Student: What chemical problem does this site on galectin pose for a binder?

Tutor: The site is mostly beta strand, with backbone groups that need hydrogen-bond partners and with greasy side chains lying among charged ones. A binder has to suit all of these at once.

Student: The target sequence is: MKTGDTLKVKGKISGDAEGFSINLGSSSSDLALHFNPRFTESVIVCNSKCCKAWQAEHRDHHFCFSRDSSVKLIIEFLEDKFKVKLPDDHHVEFPNRHGFDKLKYMSIKGGFRVTSFKLD

The starting minibinder, 93 residues long, is: MKFEGEPIEKDGLLVSKPIEMEDENGKFKVYLVLSKDEKGKLNVKGLKIERGRDSFFFFDLKEAKEKFEKLIKKSKKNKEEAKKMLEIIEKAL

The predicted pose of the binder on its target:
Amino acid sequence: MKTGDTLKVKGKISGDAEGFSINLGSSSSDLALHFNPRFTESVIVCNSKCCKAWQAEHRDHHFCFSRDSSVKLIIEFLEDKFKVKLPDDHHVEFPNRHGFDKLKYMSIKGGFRVTSFKLD
Amino acid sequence: MKFEGEPIEKDGLLVSKPIEMEDENGKFKVYLVLSKDEKGKLNVKGLKIERGRDSFFFFDLKEAKEKFEKLIKKSKKNKEEAKKMLEIIEKAL
């Protein structure tokens, strides 16, 4: 995934989800974007990770996710930021703190099962 | 990058038949991630590792090779089948 690319992720949120995360970076230790909707707090937390250490959280209280639902997320990778389009067309923005121009690692964790993804 | 085998559609992805492996952290499945080119040929795109509900994707074939080599060293089963999958990644580099 390179700057200018858009990742479309579809999946199903489990009925027992406490939260889920989509993680993009160069490795599990170096993440440019950790996108973490939390049902327990009704908040979307975004962060980055450098050398296994979490950095400063960004919190967005626009929470539109439901357990037991199918969702589509659109993640736009720009030079200066990420833009995540939520199902209700609200956007969450998060800075590209590390200046990555290429992402080679993705993980999806928690109560979210991927059913499709496409890179444009 | 050429894949010779029958691909499977899993959760909207085009993947190889999985190899079931196990290490000290439990059981996991490993897939080659595939794509069709304009001529309909299958190309190796990356590596998918599946541990329970969690999915891990490596889209740089050099990085995928390095990660898979480490998993094979620690694996308690299906090492020989996994080595064959590793050879496919190496040929795609």
């Amino acid at each position: 995934m390179k700057t200018g690319d858009t990742l479309k992720v579809k999946g199903k949120i489990s009925g027992d989800a406490e939260g889920f995360s989509i993680n993009l970076g160069s490795s599990s230790s170096d993440l440019a974007l950790h996108f973490n909707p939390r049902f327990t707090e009704s908040v979307i937390v975004c962060n980055s990770k450098c050398c296994k250490a979490w950095q400063a959280e960004h919190r967005d209280h626009h929470f539109c996710f439901s357990r037991d639902s199918s969702v589509k997320l659109i993640i736009e990778f720009l030079e200066d930021k990420f833009k995540v389009k939520l199902p209700d067309d609200h956007h969450v923005e998060f800075p590209n703190r590390h200046g990555f121009d290429k992402l080679k690692y993705m993980s999806i964790k928690g109560g979210f099962r991927v059913t499709s993804f496409k890179l444009d | 990058m050429k894949f010779e085998g029958e691909p499977i559609e899993k959760d909207g992805l085009l993947v190889s038949k999985p190899i079931e492996m196990e290490d000290e952290n439990g059981k996991f499945k490993v897939y080659l991630v595939l794509s069709k080119d304009e001529k309909g040929k299958l190309n190796v795109k990356g590596l998918k590792i599946e541990r329970g509900r969690d999915s891990f994707f490596f889209f740089d074939l050099k990085e995928a090779k390095e990660k898979f080599e480490k998993l094979i060293k620690k694996s308690k089963k299906n090492k020989e089948e996994a080595k064959k999958m590793l050879e496919i990644i190496e040929k795609a580099l």

How do they meet?

Tutor: All the structures and binding effects here are computed predictions, not measurements. The binder's sixth strand and the following loop pair with a target strand: binder S55, F57 and F59 make backbone hydrogen bonds with target I108, M106 and K104, respectively. Each variant edits the binder and is compared with the reference, the best design so far.

Student: How does D54H/F59E stack up against the starting design?

Tutor: Far behind it in predicted binding. Binder D54 lies against target K109 and hydrogen-bonds to the G110 backbone, while binder F59 rests on target F117. The variant cannot be placed reliably, so there are no new contacts to show which edit is responsible.

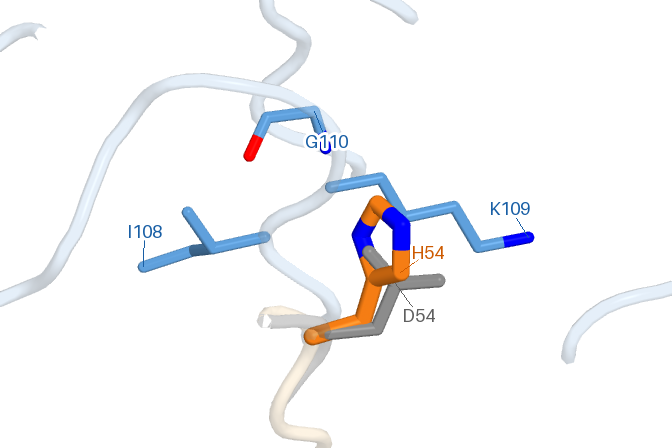
D54H near target I108, K109 and G110, with the variant overlaid on the earlier pose, the old side chain gray, the new one orange and target residues blue. These views use one predicted model apiece and draw its polar contacts as dashes; some don't hold up in repeat predictions, and the text doesn't count them.

Student: Does R53Y/F56L hurt or help binding?

Tutor: It is predicted to hurt. Binder R53, in a loop, forms a salt bridge with target D16 and a hydrogen bond with S14. Tyrosine touches target S14, G111 and R113 but makes neither bond. At binder 56, leucine keeps target S107 and loses K109. Either loss could matter.

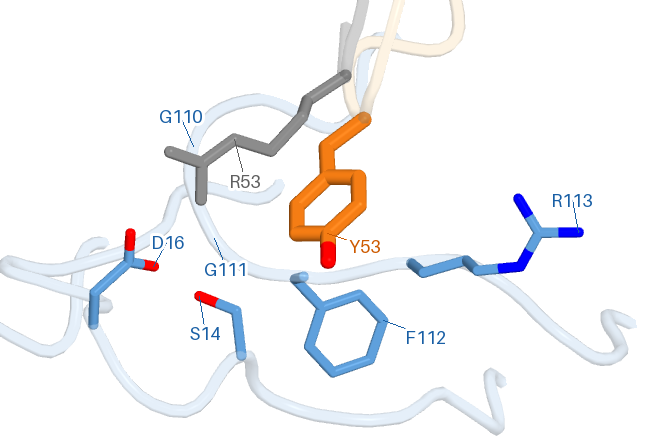
R53Y with target S14, D16 and G110 through R113.

Student: Might K2A/F59L bind more poorly?

Tutor: No, it is expected to bind better, and it becomes the reference. Binder loop position 2 has no lasting target contact either way. L59 only grazes target K104, M106 and L119, giving up phenylalanine's backbone bond and F117 contact. The contacts don't explain this gain.

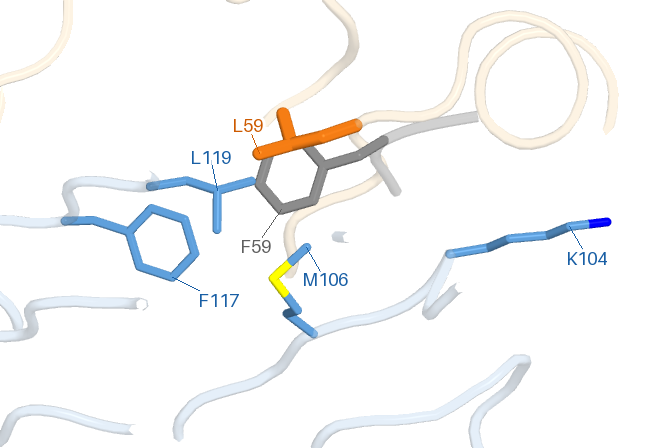
F59L with target K104, M106, F117 and L119.

Student: Where does F56I/F57I stand against the reference?

Tutor: Far behind, by prediction. Binder 56 shifts from target S107 and K109 to Y105. Binder I57 keeps its backbone bond and target F117 but stops packing against M106, and binder D11 loses target T115. Isoleucines suit strands, but may lack the reach of these rings.

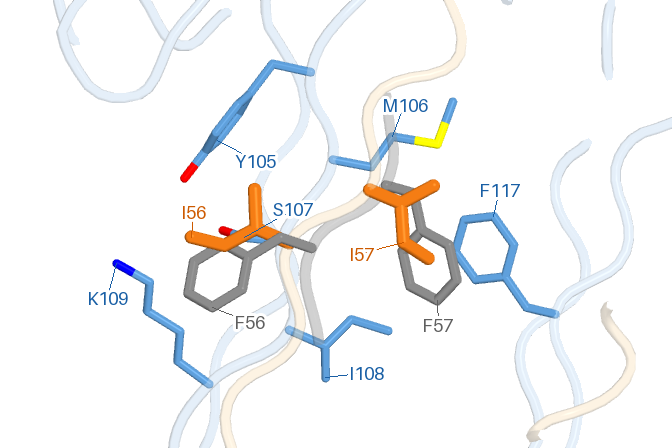
F56I/F57I with target Y105 through K109 and F117.

Student: Is R53V/F57L a help or a hindrance?

Tutor: A predicted hindrance. Valine cannot form the salt bridge to target D16, loses the S14 bond, and merely brushes I108, G110 and F112. Binder L57 still holds target M106, but both it and binder L13 lose target F117. The cost could be polar, hydrophobic or both.

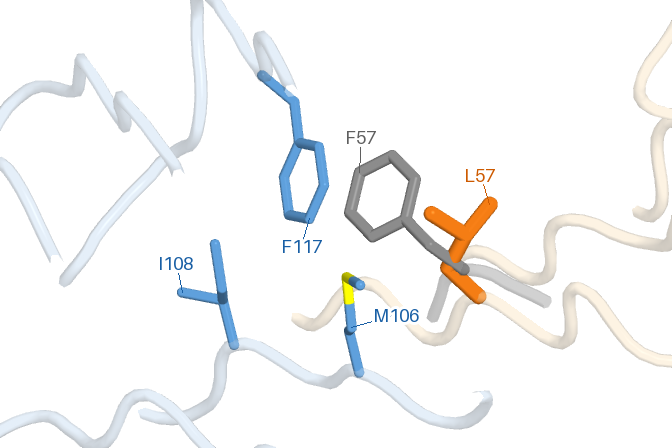
F57L with target M106, I108 and F117.

Student: Should we expect poorer binding from D11E/S55E?

Tutor: Yes, poorer binding is expected. In the reference, binder loop residue D11 touches target V114 and T115 and pairs with the F117 backbone; E11 only skims target K118. Binder E55 adds packing with target I108 and V114 and a bond to the V114 backbone, and binder I8 reaches target T115, but binder R53 loses its bond to target S14. A carboxylate may be costly in such greasy surroundings.

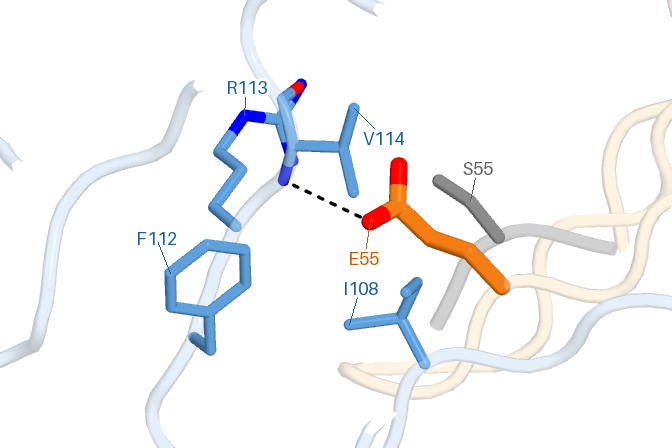
S55E with target I108, F112, R113 and V114.

Student: How does D54H/S55E compare?

Tutor: It falls far behind in modelled binding. Binder H54 keeps target K109 but loses the G110 bond, while binder E55 reaches target R113 and the V114 backbone. Among other shifts, binder D11 trades target V114 and its F117 backbone bond for a salt bridge with R113. The new contacts apparently do not compensate.

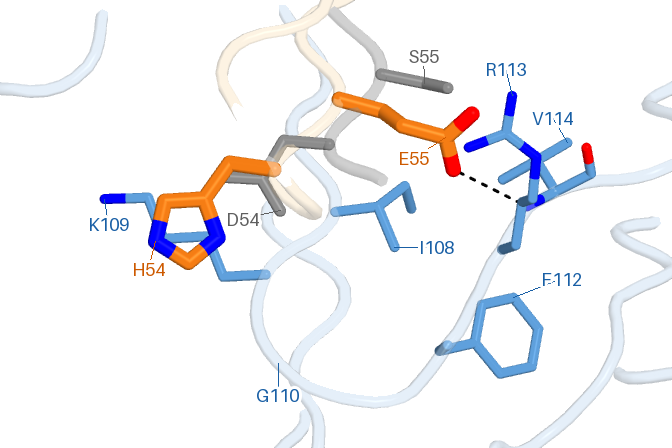
D54H/S55E with target I108, K109, G110, R113 and V114.

Student: Does D11F/S55Y help or hurt?

Tutor: Neither, in the prediction, so the reference stays. Binder F11 keeps the backbone bond and spreads across target V114 through F117. Binder Y55 adds target V114, and binder L59 settles against target K104. More contact does not automatically mean a better design.

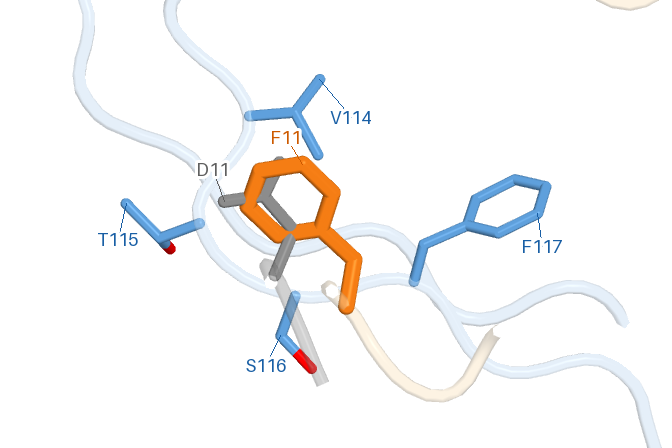
D11F with target V114, T115, S116 and F117.

Student: Might D54K/F57L weaken binding?

Tutor: Yes, much weaker binding is expected, and no dependable bound structure emerges. Lysine would put a positive charge beside target K109, where aspartate offers a negative one, and leucine removes the ring lying on target M106 and F117. Repulsion is plausible but remains an inference.

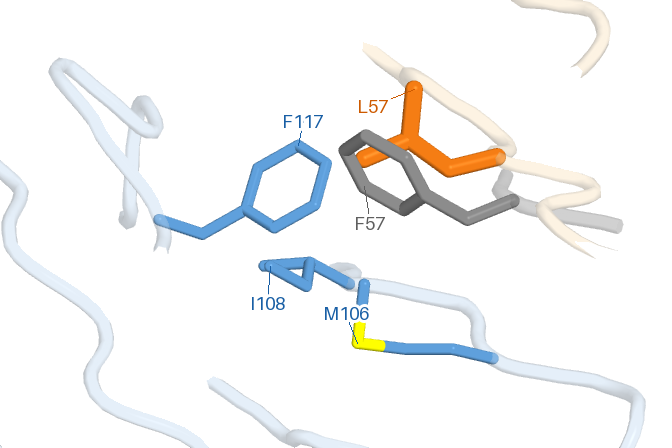
F57L with target M106, I108 and F117.

Student: How does D54H/L59F measure up?

Tutor: It is predicted to trail by a wide margin. Yet binder H54 keeps both target K109 and the G110 bond, and binder F59 regains the target K104 backbone bond and F117 contact. Lost contacts don't explain it, though losing the negative charge beside K109 might.

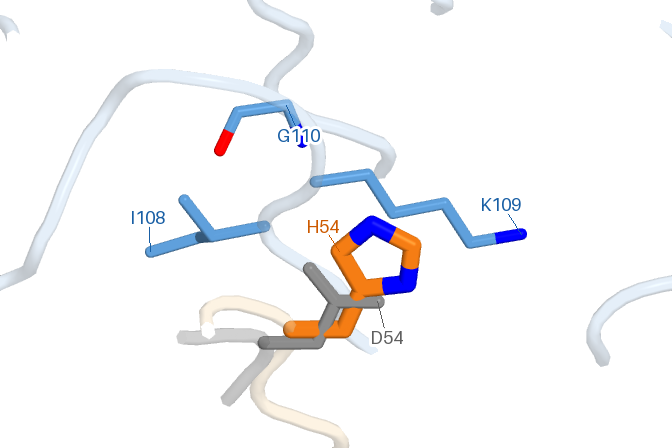
D54H with target I108, K109 and G110.

Student: Say whether S55E/F57W hurts or helps.

Tutor: It hurts predicted binding badly. Both residues keep their backbone bonds, binder E55 leans on target I108, and binder W57 covers target M106 and F117 as phenylalanine does. Binder D11, however, loses target V114, T115 and F117, suggesting that the pair unsettles that binder loop.

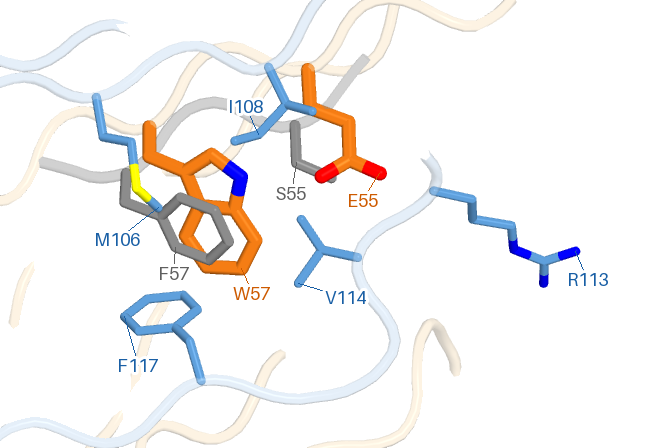
S55E/F57W with target M106, I108, R113, V114 and F117.

Student: Would F57R/L59M be expected to bind less well?

Tutor: Yes, the prediction is far poorer, with no trustworthy placement. Arginine would bring a charge onto the hydrophobic patch of target M106 and F117. That seems a likelier cause than methionine at the lightly engaged binder position 59, but the edits aren't separated.

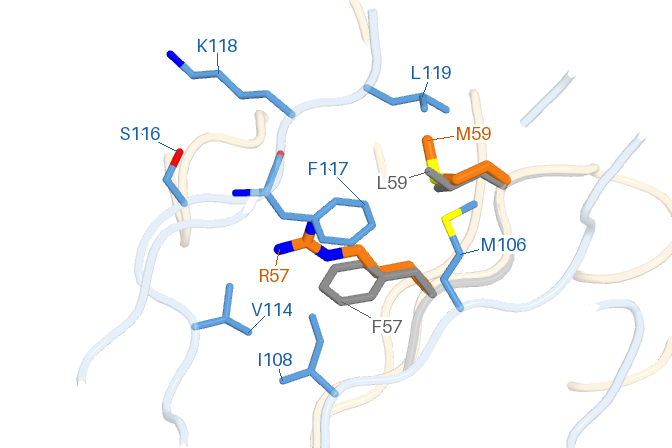
F57R/L59M overlaid on the earlier pose, near target M106, I108, F117 and L119.

Student: How does D11E/F57W stack up?

Tutor: Ahead in predicted binding, so both edits carry forward. Binder W57 adds target S107 and I108 to M106 and F117. Binder E11 keeps its loop's contacts and adds packing against target F117, although binder L13 loses that residue and binder R53 loses its bond to target S14. Each edit fares poorly alongside S55E, which casts suspicion on that glutamate.

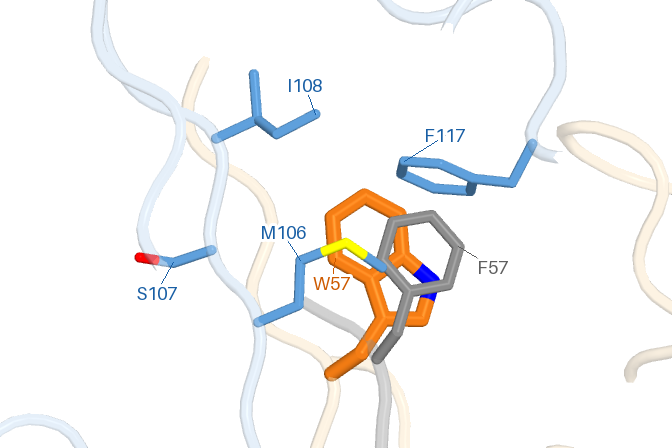
F57W with target M106, S107, I108 and F117.

Student: Does P7V/S55K hurt or help?

Tutor: Neither; computed binding is similar and the reference stands. Binder loop position 7 makes no stable target contact before or after, and K55 simply retains serine's backbone bond to target I108, which doesn't involve the side chain.

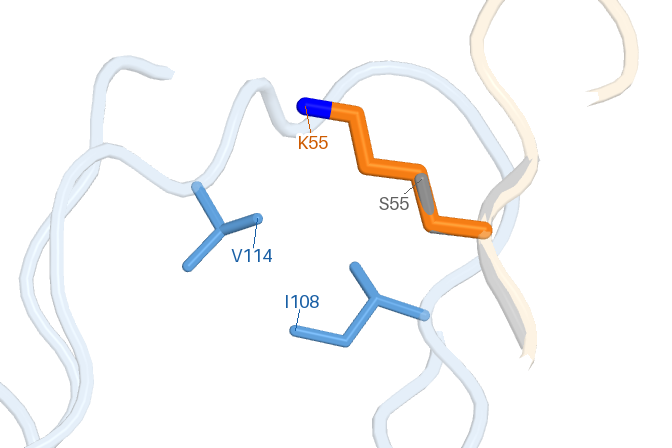
S55K with target I108 and V114.

Student: Might L13T/F68L bind more poorly?

Tutor: Yes, that is the prediction. T13, in the binder's second strand, gains target F117, while position 68 in its first helix has no steady target contact either way. Binder E11 loses packing with target T115 and F117, and binder W57 loses target S107. Smaller side chains may support the binding face less well.

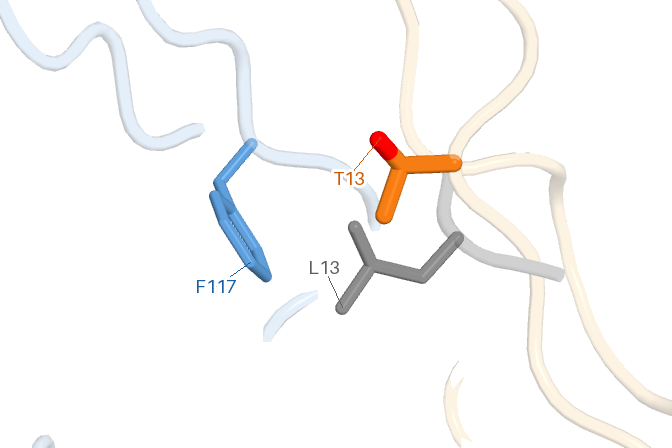
L13T with target F117.

Student: Where does K48R/S55K land against the reference?

Tutor: Ahead, by prediction, and it becomes the reference. Binder K55 now touches target V114, perhaps through its long hydrocarbon stem. Binder E11 gains target S116, and binder L13 regains target F117. Position 48, in the binder's fifth strand, has no persistent target contact. Since S55K with P7V is level, R48 may act indirectly, but neither edit earns sole credit.

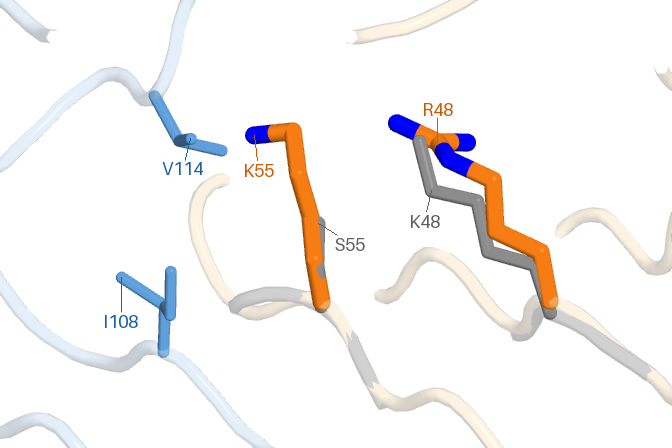
K48R/S55K with target I108 and V114.

Student: Does D54H/W57L help or hurt?

Tutor: It is predicted to hurt greatly. Binder H54 loses the target G110 bond, L57 gives up packing with target M106, S107 and I108, and binder K55 leaves target V114. A salt bridge gained between binder E63 and target K104 apparently cannot make up for this.

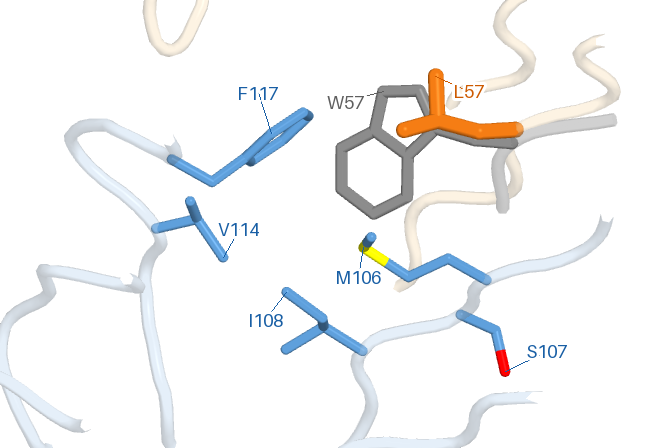
W57L with target M106, S107, I108, V114 and F117.

Student: Is poorer binding expected from G46A/L59F?

Tutor: Yes, it is expected to be poorer. Position 46, in the binder's fifth strand, stays off the interface. Binder F59 adds packing with target K104 and M106 to the backbone bond L59 now makes, and binder E63 bridges to target K104. But binder E11 and W57 both lose packing with target F117, and E11 also loses S116. Added bulk at either position may displace them.

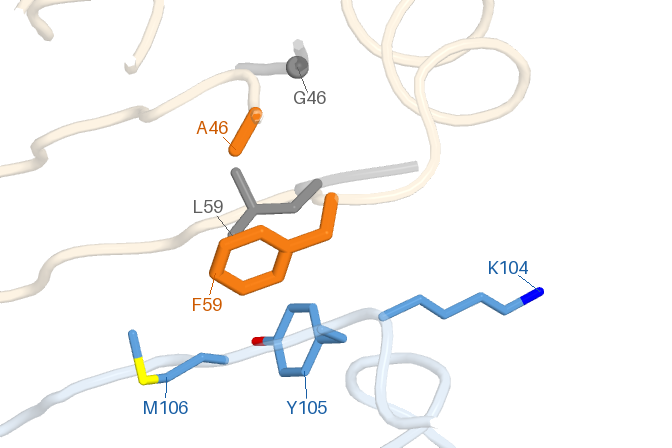
G46A/L59F with target K104, Y105 and M106.

Student: Which design is best overall?

Tutor: The one carrying K2A/D11E/K48R/S55K/F57W/F59L, predicted to bind far better than the start. Its sequence is: MAFEGEPIEKEGLLVSKPIEMEDENGKFKVYLVLSKDEKGKLNVKGLRIERGRDKFWFLDLKEAKEKFEKLIKKSKKNKEEAKKMLEIIEKAL

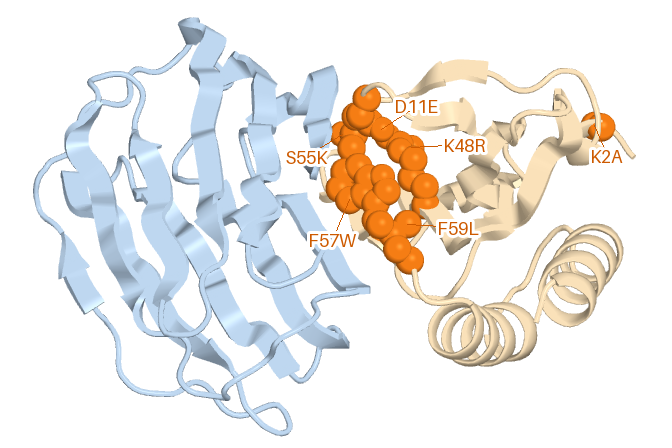
The final complex, with the target pale blue, the binder pale orange and side chains that differ from the start as orange spheres.

Student: So what does this target want from a binder?

Tutor: The predictions favor backbone pairing from binder 55, 57 and 59 to target I108, M106 and K104, with a large aromatic at 57 covering target M106, I108 and F117. They favor complementary charges nearby, binder R53 by target D16 and binder D54 by target K109, and keeping binder F56 over target S107 and K109. Binder loop position 11 supplies another grip, along target V114 through F117, where glutamate serves well alongside W57. Binder 55 accepts serine, tyrosine or lysine, and leucine looks preferable at 59.

Because the edits come in pairs, these individual preferences are inferences. With that caution, the predictions argue against histidine or lysine at binder 54, glutamate at 55, uncharged replacements for R53, and smaller or charged side chains at 57.